The site on this target, a YchJ-like middle NTF2-like domain-containing protein from Shewanella, poses a problem of mixed chemistry. Aromatic and aliphatic side chains from its helices and strands form a greasy surface, bordered by amides, acids and exposed loop backbone. A binder has to cover the former while leaving the latter with hydrogen-bonding partners.

The target sequence: MPNNLKIVCPCGHKVQDPPLLYQACCERFHSNALKANSPEQLMRSRYAAFVLHLYDYLIATHHPEFLQGLTANTLAQSPETHWLSLEVMSSSSTDLDGKVEFQAWYKDDSGINAIHEISDFQCIGGQWLYTQGEQFDAIFPKRNQTCLCGSGKKFKQCCL

The starting design, a 64-residue minibinder: MRELLERFKFLLFSFKSEEVGDGYSLLSFHGRDSKGRDYWVVVLLDEDGNIIDVVEVYPRRRRR

Backbone model:
């Protein structure tokens, strides 16, 4: 379980200014107090779980027919990643299935890059579950656009 | 091999696995190295989900 951290939620959901703290945002899903109501909400909660290393949550929200041998132990073997932010580009759903297109931004030895994915979701028994996705090349912001880290600075003056 | 696995943690967002009998599974995912180059990676999982071997690693061509 995540500790009582007073951090801005990693998911990047901005329903108000200032952004919500983790306790008022994704912790509600990670603690099982609430279930995600949409594919986008689930995707944001899963991204936050990746950032916070909450692997049991990732397994519990992954459609079991798509896991096929994957476990929390497998995910725990991942090396550390320096995540910067989550950019949700679009989302759509019916009552039973949905798609979310996103870029999860990170920094490594080569600089800044993203996992750009269109993820598929299914709603089973009132619960949204991740199934699978397809990855694409990252789409980078222009140098004068707002920085990916959420600082409010221009990209060229912050993370470039 | 271990160095390559460290490069590929980013792709555990999106992966496919397939049970292959006797408690083993193959996990396929797209990996990126520190220079941003894409790879196709296949690893072997044991029945406890431990990564016990890297079966295939080869460059993935860019989409454009």
């Amino acid at each position: 379980m995540p500790n009582n951290l007073k951090i801005v939620c990693p998911c990047g959901h901005k329903v108000q200014d200032p952004p919500l703290l983790y306790q008022a945002c994704c912790e509600r899903f990670h603690s099982n107090a609430l279930k995600a109501n949409s594919p986008e909400q689930l995707m944001r909660s899963r991204y936050a779980a990746f950032v916070l290393h909450l692997y049991d949550y990732l397994i519990a929200t992954h459609h079991p027919e798509f896991l096929q041998g994957l476990t929390a132990n497998t995910l725990a073997q991942s090396p550390e990643t320096h995540w910067l932010s989550l950019e949700v580009m679009s989302s759509s759903s019916t009552d039973l299935d949905g798609k979310v297109e996103f870029q999860a931004w990170y920094k490594d030895d080569s600089g800044i890059n993203a996992i750009h994915e269109i993820s598929d979701f299914q709603c089973i028994g009132g619960q949204w579950l991740y199934t699978q996705g397809e990855q694409f090349d990252a789409i980078f912001p222009k140098r004068n656009q707002t920085c990916l880290c959420g600082s409010g600075k221009k990209f060229k003056q912050c993370c470039l | 091999m271990r160095e390559l696995l460290e490069r590929f943690k980013f792709l555990l967002f999106s992966f496919k696995s397939e049970e292959v009998g006797d408690g083993y599974s193959l996990l396929s995912f797209h990996g990126r190295d520190s220079k941003g180059r894409d790879y196709w990676v296949v690893v072997l999982l044991d029945e406890d989900g431990n990564i016990i071997d890297v079966v295939e690693v080869y460059p993935r061509r860019r989409r454009r």

All structures and binding outcomes here come from computation, and none from experiment. In each round, a script mutates the best design so far, the parent, and the variant is compared with it.

## Round 1: F13L/E19R

F13L/E19R is predicted to bind more tightly than the starting design and becomes the parent. Binder F13, on a loop, lies against target M43, Y47, F50, W83, F102, A104 and I115. Leucine keeps only F50, W83 and I115, but neighboring binder L11 now reaches target T81 and W83, and L12 reaches target F50. On the binder's first strand, R19 retains the glutamate's packing against target Q68 and adds a backbone hydrogen bond to it. The smaller leucine may let the loop settle differently, though either mutation could account for the gain.

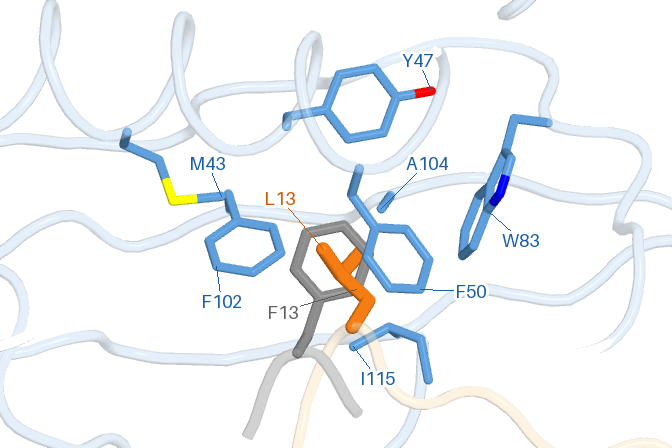
F13L among target Y47, F50, W83, F102 and I115, with the old side chain in gray, the new in orange and target residues in blue. Here and below, any dashes link polar atoms that lie close in one sampled model; some don't hold up in repeat predictions, and the text doesn't count them.

## Round 2: L11D/L12K

This pair, L11D/L12K, scores far below the parent. Binder L11 had rested on target T81, W83, Y106 and I115, and L12 on target F50, L75 and S78. The variant has no reliable placement, so its contacts are unknown. Burying charges on this largely nonpolar surface would cost them their water, a likely explanation.

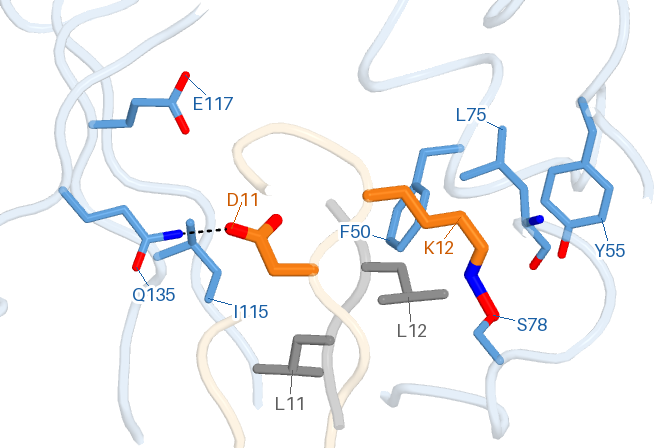
L11D/L12K near target F50, L75, S78 and I115.

## Round 3: L12E

L12E alone is predicted to be severely damaging. Again the model cannot dock the binder with confidence. A single charge here is enough, presumably because target F50 and L75 offer a carboxylate nothing in exchange for the lost leucine packing.

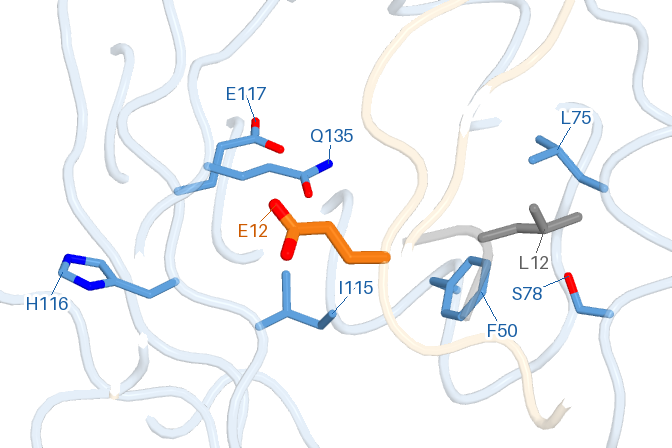
L12E, laid onto the parent's pose, beside target F50, L75 and S78.

## Round 4: L11I

L11I is predicted to be tolerated, with no real gain, so the parent stays. Isoleucine keeps target W83, Y106 and I115 but loses T81. Nearby, binder L12 gives up target F50 and L75, while binder L13 picks up target F102 and F15 picks up target F50. The loop seems to redistribute its hydrophobic contacts for little net change.

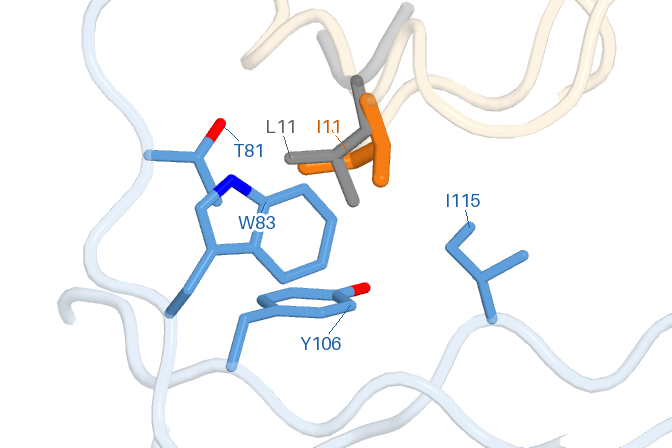
L11I with target T81, W83, Y106 and I115.

## Round 5: L27V/R32Q

In silico, L27V/R32Q underperforms by a wide margin. Both positions are on the binder's second strand: L27 touched target L70, while R32 packed against target Y106 and N113, hydrogen-bonded to Y106 and S110, and formed a salt bridge with D108. No trustworthy pose emerges. Both replacements are shorter and glutamine is uncharged, so either could be responsible.

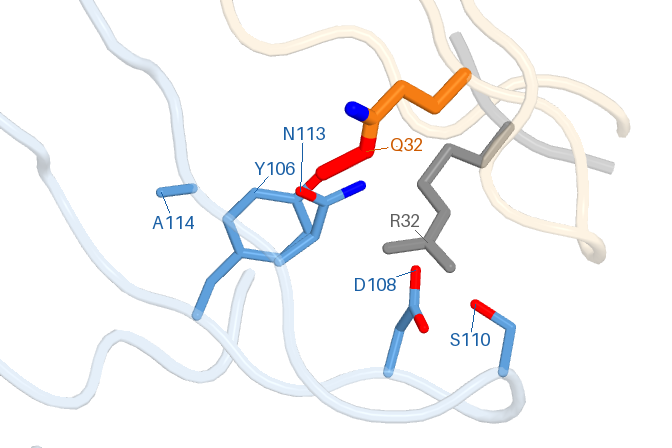
R32Q near target Y106, D108, S110 and N113.

## Round 6: F15H/R32K

With F15H/R32K, the binder is predicted to bind more weakly. In the binder loop, histidine keeps the phenylalanine's contact with target L70 but loses H62. Lysine still lies along target Y106 and N113, yet the arginine's hydrogen bonds and salt bridge disappear. Positive charge alone seems not to reproduce the guanidinium's interactions, although the more polar residue at 15 may also contribute to the drop.

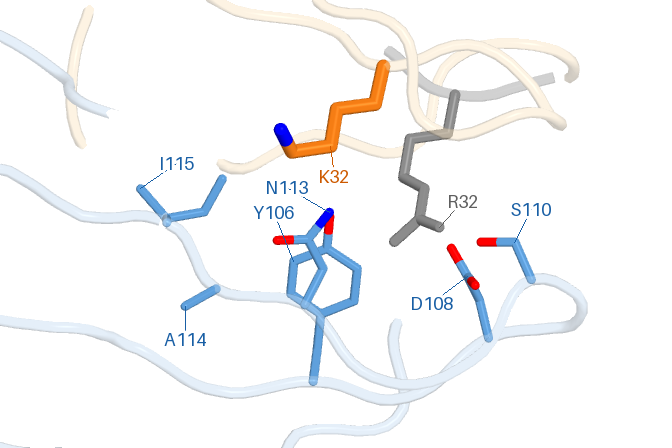
R32K with target Y106, D108, S110 and N113.

## Round 7: S14T/N50Y

S14T/N50Y scores level with the parent and is not kept. Threonine preserves binder S14's hydrogen bond to target E117 and its packing on Q135, but not its hydrogen bonds to Q135. In another binder loop, Y50 packs against target N73 where asparagine had hydrogen-bonded. New backbone bonds from binder D48 and G49 to target T71 and T74, respectively, may offset these losses.

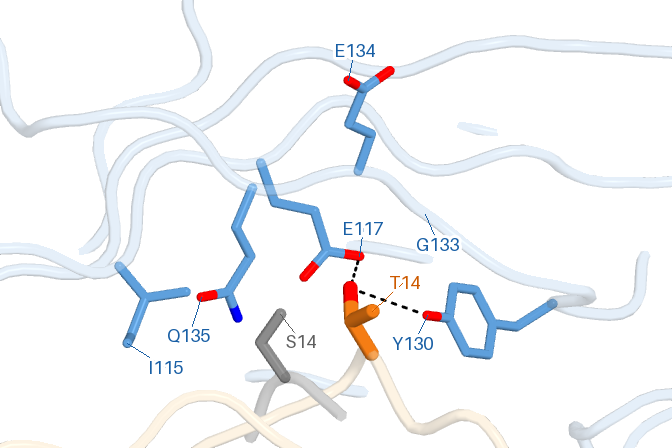
S14T beside target E117, G133 and Q135.

## Round 8: L11F/D38T

The combination L11F/D38T is predicted to destabilize the complex. Binder F11 retains target W83, Y106 and I115 and loses T81, as isoleucine did. On the binder's third strand, D38 only grazed target N113, and threonine makes no lasting contact. Binder L12 also leaves target F50 and S78, and L13 leaves target W83. The ring may crowd its neighbors, but D38T cannot be excluded.

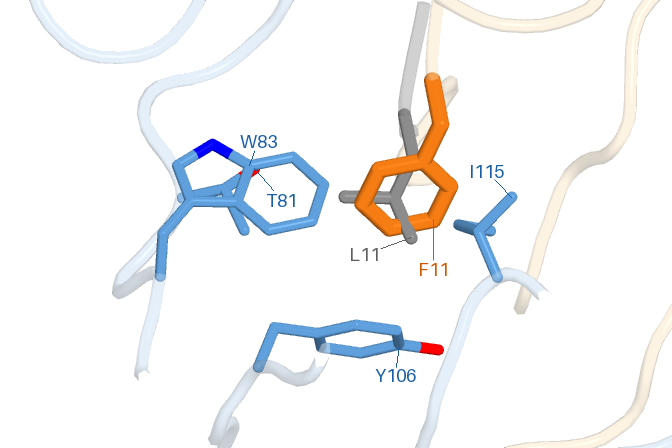
L11F among target T81, W83, Y106 and I115.

## Round 9: R19P

R19P scores below the parent. Binder R19 had packed against target Q68 and bonded to it through the backbone; the variant's pose is too uncertain to read. Proline lacks an amide hydrogen and fits poorly in most strands, so it may disturb both that bond and the binder's own sheet.

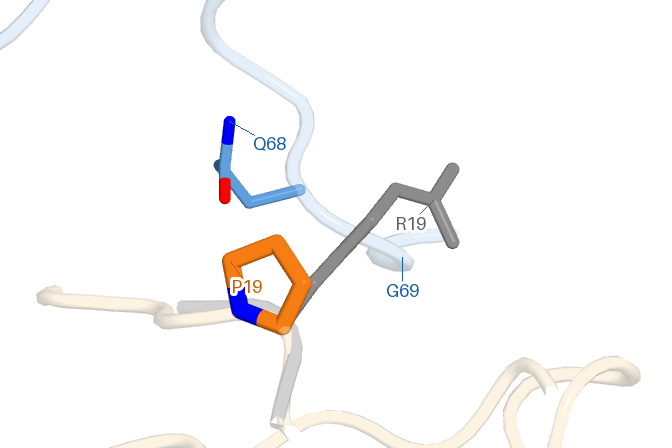
R19P, laid onto the parent's pose, next to target Q68 and G69.

## Round 10: N50S/I51V

Weaker binding is predicted for N50S/I51V. Binder N50 had hydrogen-bonded to target N73, and I51 met target Q77 through both packing and a backbone bond. Without a dependable pose, I can only suggest that the shorter side chains reach this target helix less well.

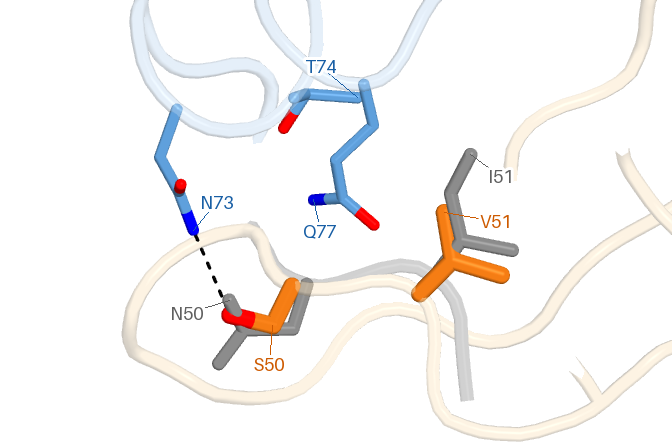
N50S/I51V near target N73, T74 and Q77.

## Round 11: R32M

On its own, R32M underperforms in silico. Methionine keeps the packing against target Y106 and N113 but loses the hydrogen bonds to Y106 and S110 and the salt bridge to D108. With no second mutation to confuse matters, this points to the arginine's polar tip as the valuable part.

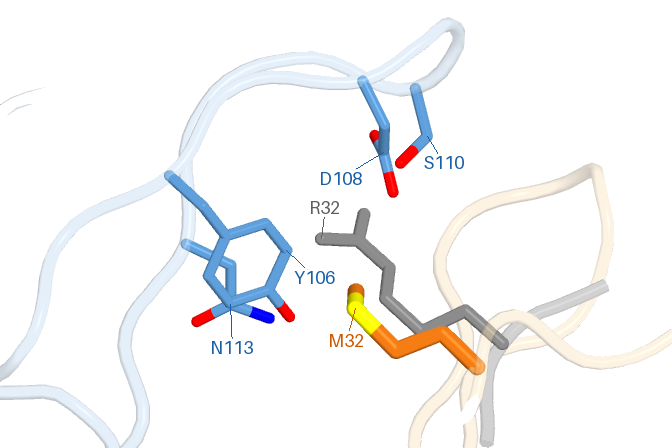
R32M with target Y106, D108, S110 and N113.

## Round 12: F10Y/R19Q

F10Y/R19Q is predicted to bind more weakly than the parent. Binder F10, in the loop, covered target Q77, S78 and P79; tyrosine touches only P79. Binder Q19 still packs on target Q68 but lacks the backbone bond. Further away, binder R32 loses target D108 and S110, and binder D38 comes close to the like-charged target D137. The changes are too widespread to pin on either mutation.

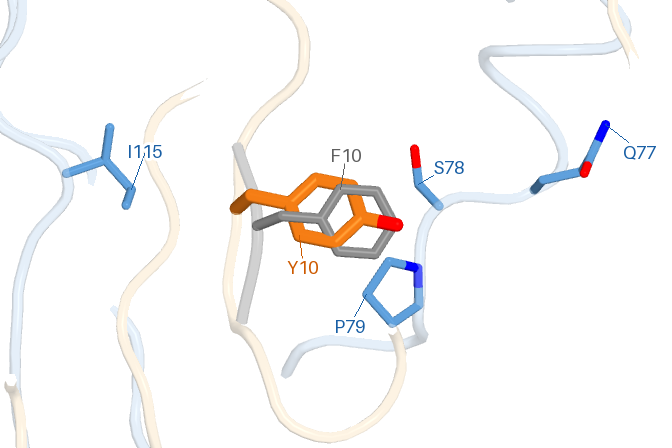
F10Y beside target Q77, S78 and P79, with the old binder laid onto the new pose.

## Round 13: L11P

L11P is predicted to stabilize the complex, and the variant takes over as parent. Proline keeps target T81, W83 and Y106 while giving up I115. Elsewhere some contacts are traded, and binder R60 gains a salt bridge to target D137. Proline packs well against aromatic rings and restricts the backbone, so it may hold this loop in a suitable shape, which isoleucine and phenylalanine would not enforce.

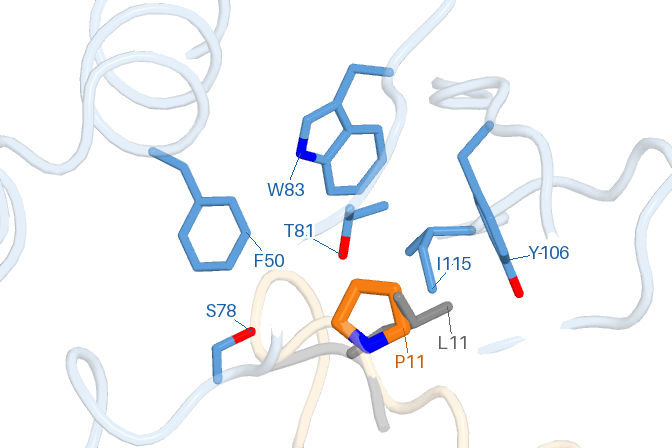
L11P against target T81, W83, Y106 and I115.

## Round 14: K9N/S17A

K9N/S17A outperforms the new parent in silico and is carried forward. In the binder loop, K9 merely packed against target D108, whereas asparagine hydrogen-bonds to it. On the first strand, alanine surrenders the serine's bond to the backbone of target L67 and only brushes L67 and Q68. A short, well-placed donor may suit D108 better than a flexible lysine, but the two mutations are not tested apart.

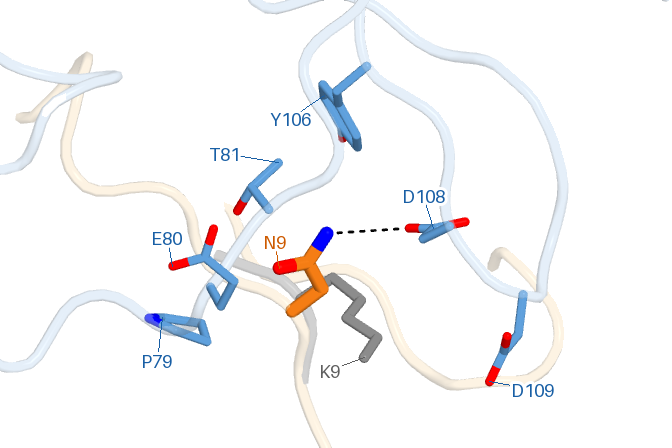
K9N near target Y106, D108 and D109.

## Round 15: R2H/L45Y

For R2H/L45Y, the prediction is much weaker binding. In the binder's helix, R2 had no steady contact, and histidine just grazes target Q77. On the third strand, Y45 keeps the leucine's contact with target T74, adds packing on G69 and L70, and hydrogen-bonds to the backbone of Q68 and L70. Binder D48 loses its bond to target T71, but the interface otherwise looks richer, and the contacts do not explain the result.

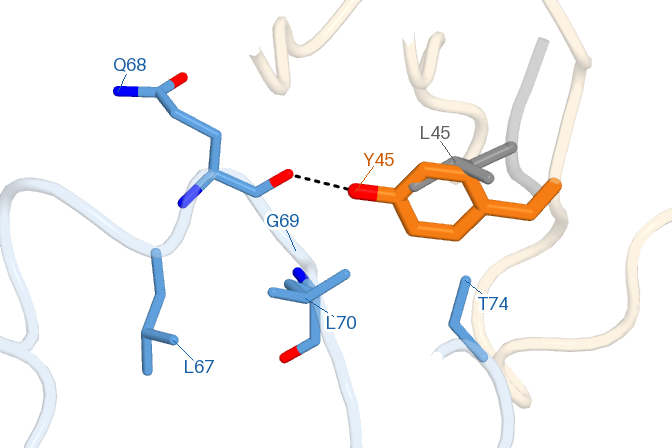
L45Y with target Q68, G69, L70 and T74.

## Round 16: M1R/F10Y

M1R/F10Y is predicted to be advantageous and replaces the parent. Neither residue at the binder's N-terminus holds a steady contact. Binder Y10 keeps the packing on target P79 and adds a hydrogen bond to the backbone of Q77, while binder G49 and I51 gain backbone bonds to that same target residue. Tyrosine made no such bond in round 12, so its value may depend on context, which now includes P11 and retains R19. A contribution from M1R remains possible.

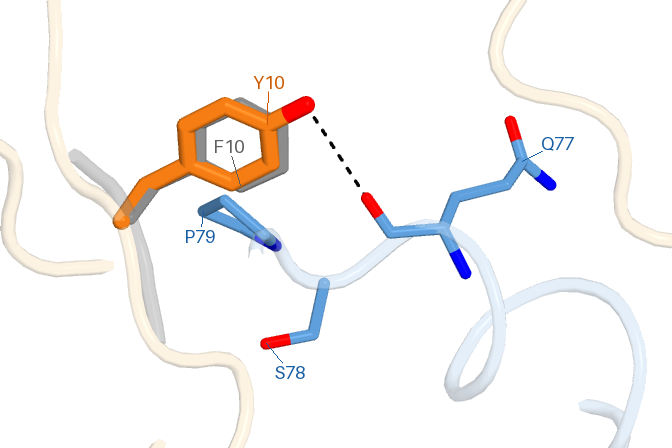
F10Y against target Q77, S78 and P79.

## Round 17: L13I/R32Q

L13I/R32Q scores far below the parent. Binder I13 touches the same target residues as leucine: Y47, F50, W83 and I115. Binder Q32 keeps target N113 and bonds to Y106, but loses the arginine's hydrogen bonds to the S110 side chain and the backbone of S110 and I112. That loss fits the earlier results at 32, though isoleucine's branching could also strain the loop.

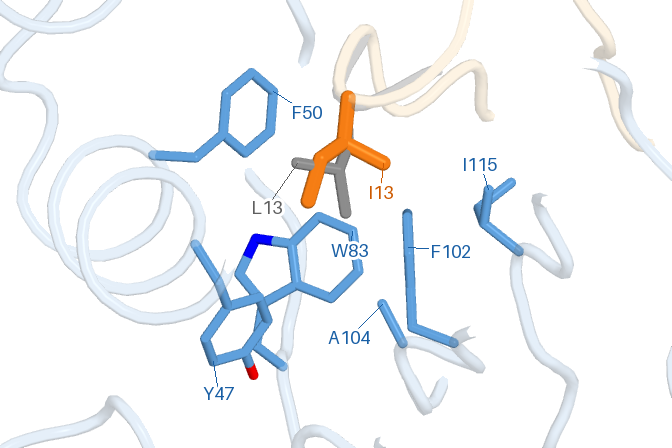
L13I among target Y47, F50, W83 and I115.

## What this target wants

The best design is the round 16 variant, carrying M1R/K9N/F10Y/L11P/F13L/S17A/E19R. It is predicted to bind far more tightly than the start, with a confidently modelled interface.

Its sequence: RRELLERFNYPLLSFKAERVGDGYSLLSFHGRDSKGRDYWVVVLLDEDGNIIDVVEVYPRRRRR

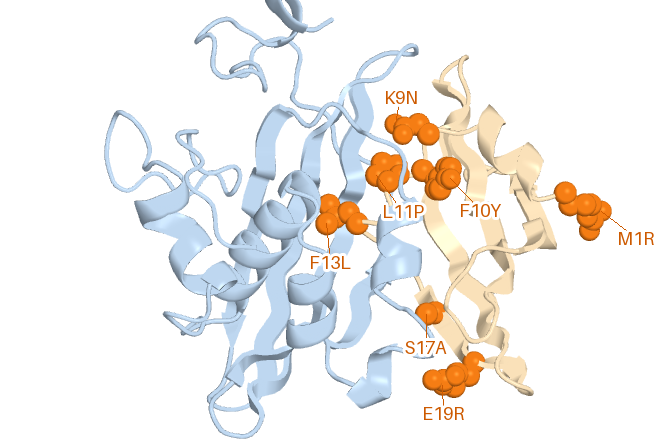
The whole final complex, with the target in pale blue, the binder in pale orange and side chains that differ from the start as orange spheres.

The predictions favor a compact, nonpolar binder loop at the center: proline at 11 against target W83 and Y106, leucine at 12 on target L75 and S78, and leucine at 13 among target Y47, F50, W83 and I115. Binder F15 extends this patch to target H62 and L70.

Around it, they favor well-placed polar groups. The clearest case is binder R32, reaching the target loop around S110, since every variant replacing it scores lower. Binder S14 bonds to target E117 and Q135, and binder residues 49 to 51 hold target N73, T74 and Q77. Binder N9 at target D108, Y10 at target Q77 and R19 at target Q68 also belong to the favored design, though each arrived with a second mutation.

The predictions argue against charge in the nonpolar loop, above all at binder position 12, against proline in the strand at 19, and against shortening binder 50 and 51 together. Extra contacts alone are a poor guide: the variant with tyrosine at 45 gains them and still scores far below its parent.